Target: PBS lyase HEAT domain protein repeat-containing protein, from Methanomicrobiales.

Target sequence: MATLDDIDTLRDDRDIDGLIRALDDTDEHVRAQAALSLGTIADPKAREPLDRMRNEDPSPSAREAAGTAYKWLVGRLQEVEVSRRPGTPPNR

Starting nanobody (VHH), numbered sequentially along the chain: QLQLQESGPGLVKPSETLSLTCTVSGGRSLSLLDRWSWIRQPPGKGLEWIGHIFVAGVAFYNPSLKNRVTISVDTSKNQFSLKLSSVTAADTAVYYCARGADSGSDFGSRGQGTLVTVSS

Predicted complex (target, then binder):
Amino acid sequence: MATLDDIDTLRDDRDIDGLIRALDDTDEHVRAQAALSLGTIADPKAREPLDRMRNEDPSPSAREAAGTAYKWLVGRLQEVEVSRRPGTPPNR
Amino acid sequence: QLQLQESGPGLVKPSETLSLTCTVSGGRSLSLLDRWSWIRQPPGKGLEWIGHIFVAGVAFYNPSLKNRVTISVDTSKNQFSLKLSSVTAADTAVYYCARGADSGSDFGSRGQGTLVTVSS
Repeated sequence: MATLDDIDTLRDDRDIDGLIRALDDTDEHVRAQAALSLGTIADPKAREPLDRMRNEDPSPSAREAAGTAYKWLVGRLQEVEVSRRPGTPPNR
Repeated sequence: QLQLQESGPGLVKPSETLSLTCTVSGGRSLSLLDRWSWIRQPPGKGLEWIGHIFVAGVAFYNPSLKNRVTISVDTSKNQFSLKLSSVTAADTAVYYCARGADSGSDFGSRGQGTLVTVSS
């Protein structure tokens, strides 16, 4: 069982796999912190785990955290894809 | 440095809604990952965690209070708020706002507290 300090360390180290593992912690507060941390990093590896968590986590607040993180991540990824496509205007 | 100031009515009638605001000052800008808590201490009892909210808007609540409590944040004012509905005399307590109260860091960064009395 991780602490919130452990999650902050994983985030600062950009340890994506460690943060994804923390999405399975028994403590809903740890899961929520891990989800939000993944959302701020926005690494594509977290997309599917966050999508699963926002739909399936037993905690309503953890599902909300995962939903917020998922929205941040998908929005960031879409901005990158739009910037790489010829002729597509940048999103405002 | 970091300053937390509770404000709100000190007397609330039974069945009404207790409403408090915490103003945060003296620190750097609120981070999306900062956690802000409400706690209370009923007379003669220990501290009771009410809930906390991330600046991102995600809140967690004490299960015993969950159906009656709402915590919200207003980043433009550096404030976060507590609403506790349908109060009874059992909700009489000193209410504190705090930073990071559930991480094992104690309640070291908390306000002075404000007494709220629920009385007819």

All structures and changes in binding were computed, not measured.

## Round 1: L33I, F54L, G57S

Together, the binder edits L33I, F54L and G57S were predicted to hurt binding relative to the starting design, the first reference. There, L33 in CDR1 had rested against target R11, L36 and T40. In CDR2, F54 had met target Q33 and L36, and G57 had grazed target E64. The variant could not be placed reliably, and no single edit could be blamed.

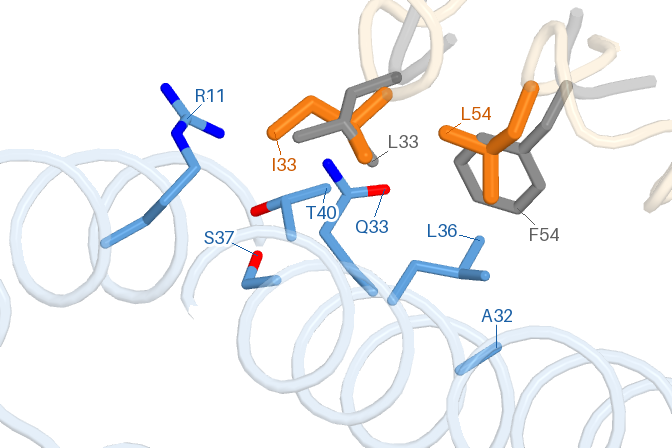
L33I and F54L, with old side chains in gray, new ones in orange, and target residues including R11, Q33, L36 and T40 in blue. Each close-up shows one of several predicted models, with close polar atoms joined by dashes; the text goes by what most predictions agree on, which may be fewer bonds.

## Round 2: G57L

Applied to the starting binder, G57L was predicted to be detrimental to binding. The glycine had only brushed target E64, and leucine left the binding geometry uncertain. This spot in CDR2 may need glycine's small size or backbone freedom.

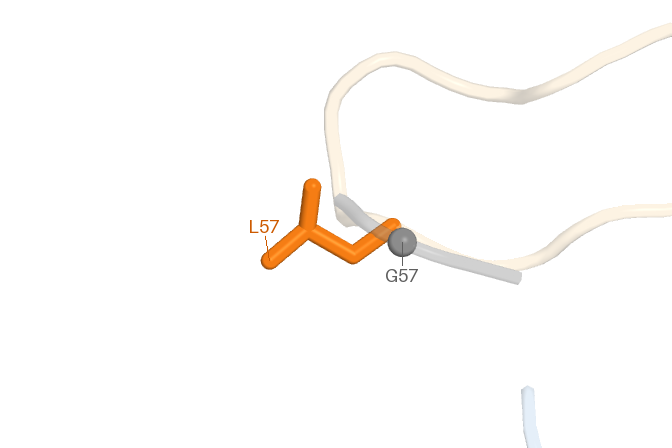
G57L, with no target residue close enough to be drawn.

## Round 3: V58W

After V58W, the modelled binder held the target far more loosely than the reference did. Binder V58 had sat against E64 and A65 on a target helix, while the tryptophan variant had no dependable placement. Its large double ring was probably too much for the space beside that helix.

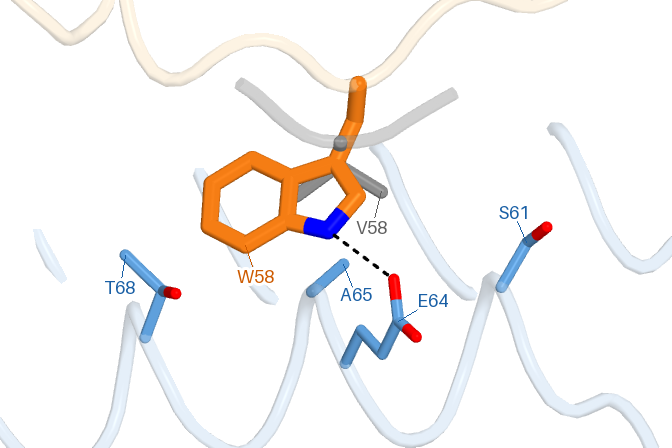
V58W beside target S61, E64, A65 and T68.

## Round 4: F60G

F60G seemed, in the prediction, to hurt binding badly. The ring of binder F60 had bridged two target helices, touching E28, H29 and A32 on one and S61 on the other. Glycine has no side chain to cover that surface, which may be why no convincing complex emerged.

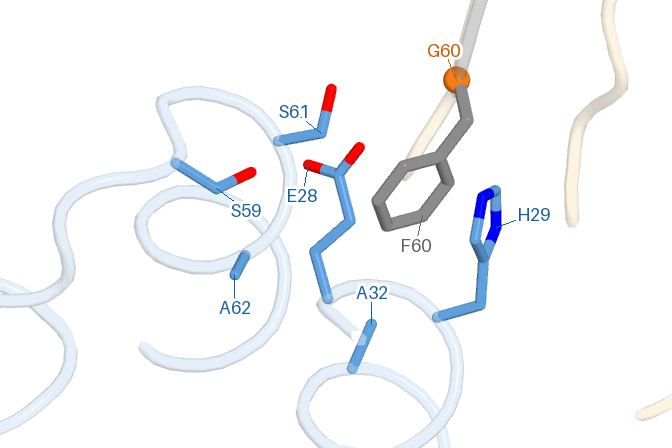
F60G laid onto the earlier design's pose, near target E28, H29, A32 and S61.

## Round 5: V58H

In this binder, V58H was predicted to be highly detrimental, and the starting design remained the reference. Valine's contacts with target E64 and A65 gave way to an uncertain arrangement. Histidine is smaller and more polar than tryptophan, so their similar results suggested that a flat ring fits poorly here.

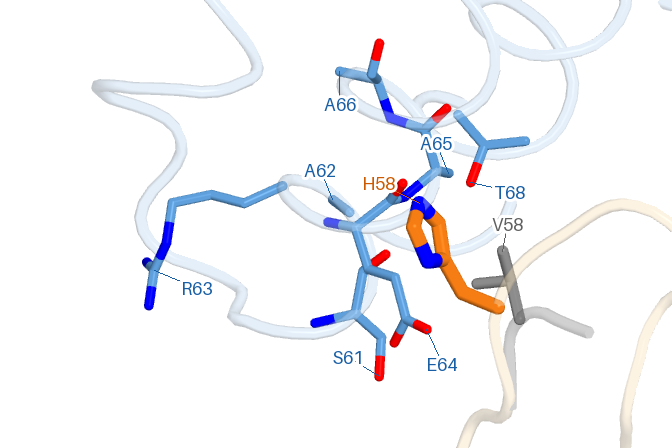
V58H laid onto the earlier design's pose, near target S61, E64, A65 and T68.

## Round 6: F54Y, V55A, D102S

After F54Y, V55A and D102S, the binder was predicted to grip the target more tightly than the reference did. Binder Y54 kept the ring's contacts with target Q33 and L36 and added a hydrogen bond to Q33, whose amide is a natural partner for a hydroxyl. Binder position 55 had no lasting contact either way, and position 102 in CDR3 traded a faint touch on target L4 for one on D8. The new bond was a plausible cause, though this round did not isolate it. All three edits were carried forward.

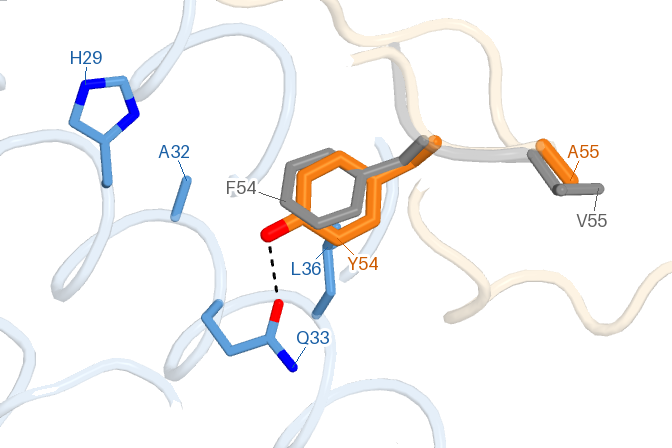
F54Y and V55A with target H29, A32, Q33 and L36.

## Round 7: Y54S

Y54S seemed not to matter for predicted binding and was not kept. Serine lost the hydrogen bond to target Q33 and only skimmed L36. However, the backbone of binder L33 gained a hydrogen bond to target Q33, and binder V58 reached target L36. These neighbours may have made up for the missing ring.

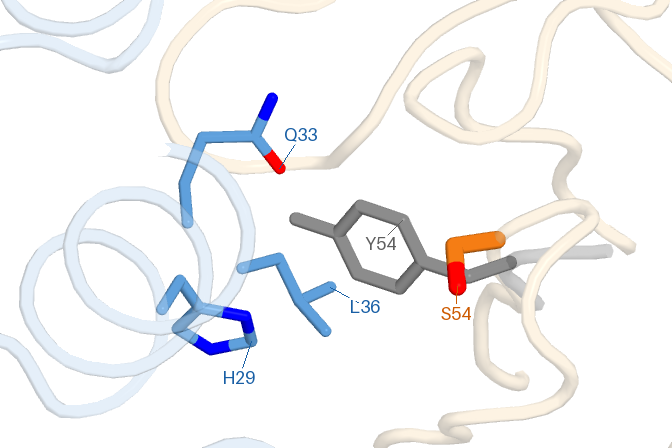
Y54S with target H29, Q33 and L36.

## Round 8: L33H, Y54F, A59G

Applied together, L33H, Y54F and A59G were predicted to weaken binding. In the reference, binder L33 lay against target R11, L36 and T40, while binder Y54 and the A59 backbone hydrogen-bonded to target Q33 and S61, respectively. The variant gave no trustworthy contacts. Losing the hydroxyl or loosening the backbone could have contributed, but the edits could not be separated.

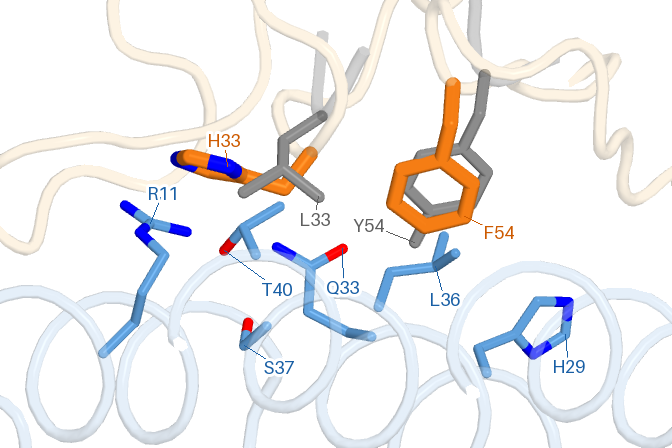
L33H and Y54F near target R11, Q33, L36 and T40.

## Round 9: L33N

After L33N, the binder was expected to hold on about as tightly as the reference, which stayed unchanged. Asparagine kept the contact with target R11, lost L36 and T40, and made a backbone hydrogen bond to target Q33. The polar gain may have offset the lost hydrophobic packing.

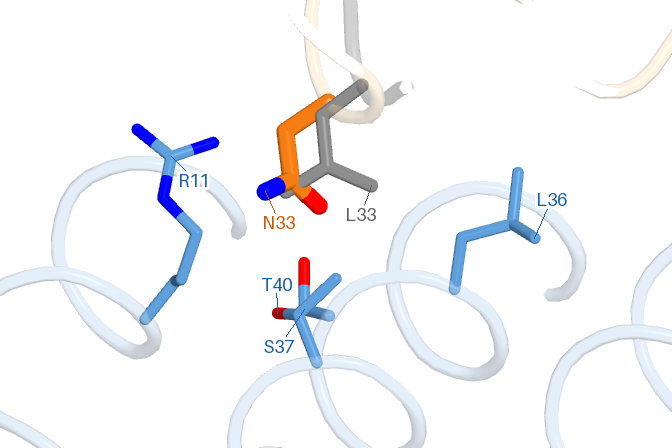
L33N with target R11, L36, S37 and T40.

## Round 10: Y54R, F60V, S102N

Y54R, F60V and S102N together appeared to hurt computed binding severely, and no reliable complex was found. The binder lost both the ring facing target Q33 and L36 and the ring spanning target E28, H29, A32 and S61. Binder S102 had hardly reached target D8. Round 4 made F60V a reasonable suspect, without proving it responsible.

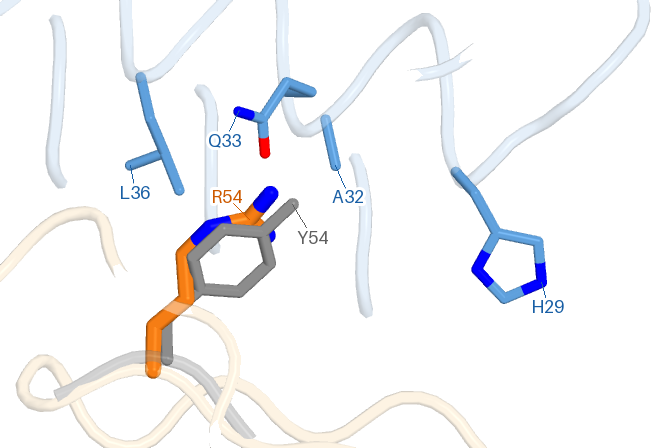
Y54R laid onto the earlier design's pose, near target H29, A32, Q33 and L36.

## Round 11: A59R

Applied to this binder, A59R was predicted to be neutral and was not carried forward. Alanine and arginine made the same backbone hydrogen bond to target S61. A contact made through the main chain would explain why such different side chains served equally well.

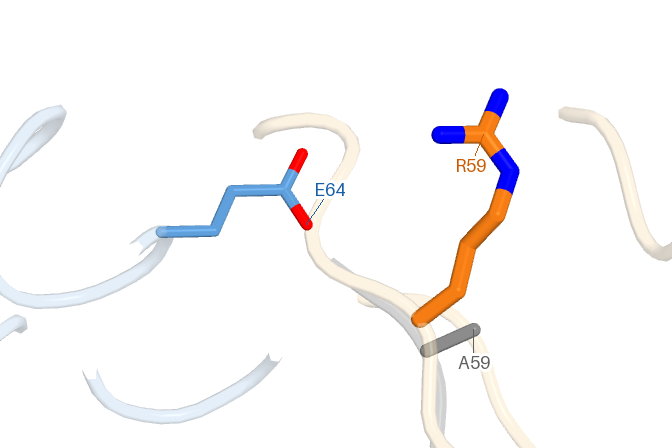
A59R beside target E64.

## Round 12: V58I

After V58I, the modelled binder held the target more tightly than the reference did. Isoleucine kept valine's contacts with target E64 and A65 and extended to L36 and T68, while binder L33 picked up target S37. One extra carbon on a branched aliphatic side chain apparently filled space that the rings of tryptophan and histidine could not use. This design became the reference.

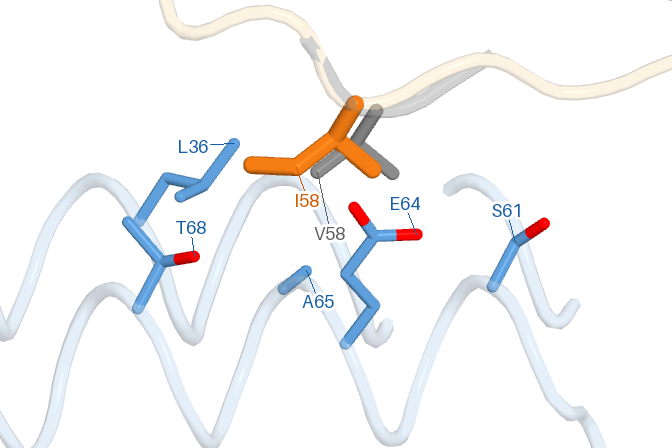
V58I with target L36, S61, E64, A65 and T68.

## Round 13: Y54F

Y54F seemed to do great harm to predicted binding. Phenylalanine still lay against target Q33 and L36, but the hydrogen bond to Q33 was gone. Since only the hydroxyl had been removed, this supported a role for F54Y in round 6. Unlike with serine, no substitute bond appeared, perhaps leaving the target's amide covered but without a partner.

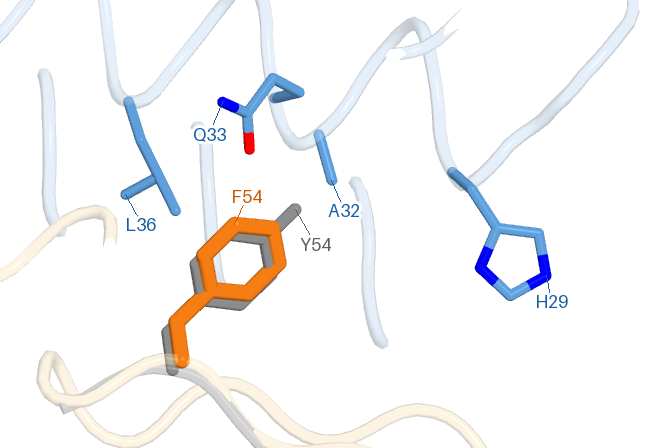
Y54F with target H29, A32, Q33 and L36.

## Round 14: L33D, Y54V, I58R

In combination, L33D, Y54V and I58R were predicted to be strongly detrimental. All three replaced binder residues had touched target L36, and the variant could not be positioned with confidence. Bringing charges around that hydrophobic side chain while removing the hydroxyl facing target Q33 was probably costly, though each edit's share was unknown.

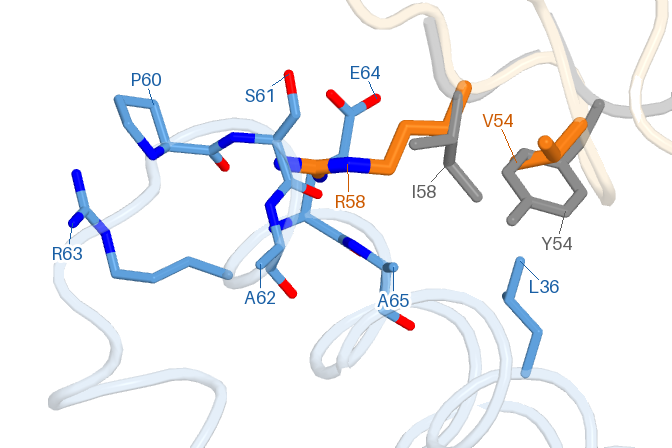
I58R and Y54V laid onto the earlier design's pose, near target L36, S61, E64 and A65.

## Round 15: F60W

After F60W, the computed hold on the target was much looser than the reference's. Tryptophan retained the contacts with target E28, H29, A32 and S61 and even added a hydrogen bond to E28, so the contacts did not explain the loss. Taken with F60G, the result hinted at a site sized for phenylalanine.

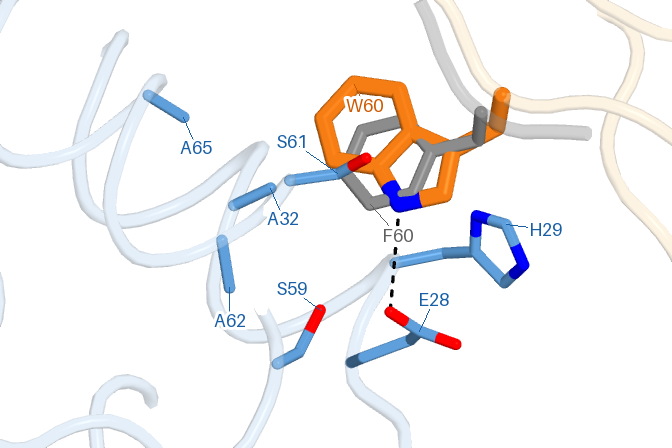
F60W near target E28, H29, A32 and S61.

## Round 16: S102I

S102I seemed to make no real difference to modelled binding and was not kept. Serine had just brushed target L4, isoleucine made no persistent contact, and binder L33 lost its contact with target S37. This CDR3 position appeared to be peripheral.

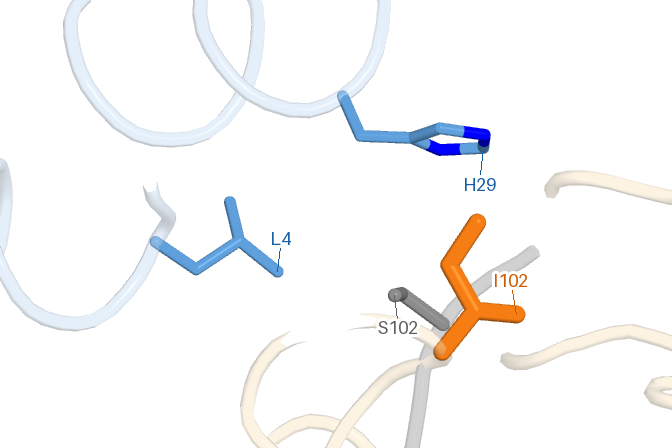
S102I with target L4 and H29.

## Round 17: Y54H

Applied to the reference, Y54H was predicted to be detrimental. Histidine still hydrogen-bonded to target Q33 and touched L36, but it no longer packed against Q33, which binder R35 now met. A hydrogen bond alone was apparently not enough, and its geometry or the surrounding fit may also have mattered.

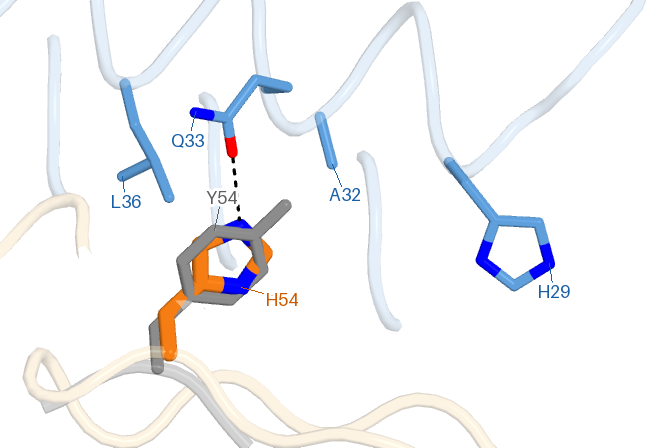
Y54H with target H29, A32, Q33 and L36.

## Round 18: S31G

After S31G, the binder was predicted to hold the target far more tightly than the reference did, and the edit was kept. Neither serine nor glycine made a stable target contact, so direct contacts did not explain the gain. Glycine allows backbone angles that other residues disfavor, and it may have let CDR1 settle more comfortably.

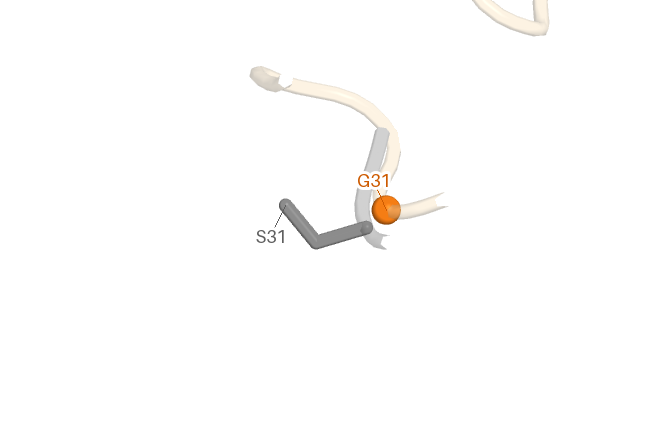
S31G, with no target residue near enough to be drawn.

## The best design and what the target favors

The best design carried S31G, F54Y, V55A, V58I and D102S. It was predicted to bind far better than the start, with a confidently modelled interface.

Final sequence: QLQLQESGPGLVKPSETLSLTCTVSGGRSLGLLDRWSWIRQPPGKGLEWIGHIYAAGIAFYNPSLKNRVTISVDTSKNQFSLKLSSVTAADTAVYYCARGASSGSDFGSRGQGTLVTVSS

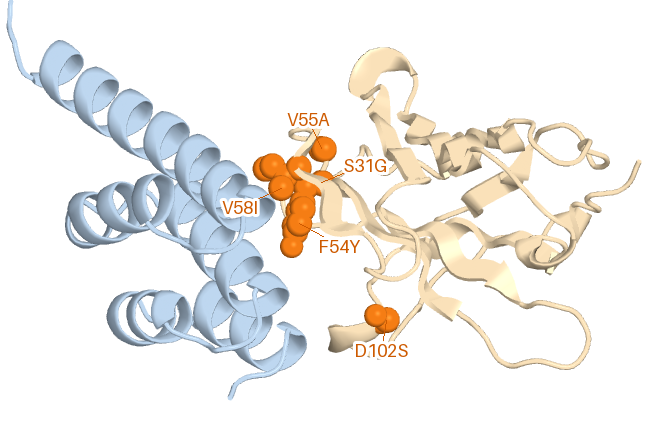
The whole final complex, with the target in pale blue, the binder in pale orange and side chains that differ from the start as orange spheres.

The predictions favored a closely fitted CDR2 lying across the target's helices, carried by binder positions 54, 58 and 60. Position 60 did best with phenylalanine, covering target E28, H29, A32 and S61. Position 58 preferred a branched aliphatic side chain against target E64, A65 and T68, with isoleucine ahead of valine. Position 54 favored tyrosine, which touched target L36 and hydrogen-bonded to Q33, although serine did about as well when neighbours took over those contacts. Binder position 59 bonded to target S61 through its backbone and accepted alanine or arginine.

In CDR1, the predictions favored glycine at position 31 and tolerated leucine or asparagine at 33. In the final complex, binder L33 lay against target R11, L36, S37 and T40 and made a backbone hydrogen bond to Q33. Binder R35 also bonded to target Q33 and touched L4, binder L32 met target W72, and binder W49 and H52 met target H29. These last four binder residues were never varied, so their preferences remained unknown.

The predictions argued against tryptophan or histidine at binder position 58, glycine or tryptophan at 60, phenylalanine or histidine at 54, and leucine at 57. Charges at 33 and 58 were also suspect, but were only tried in combination.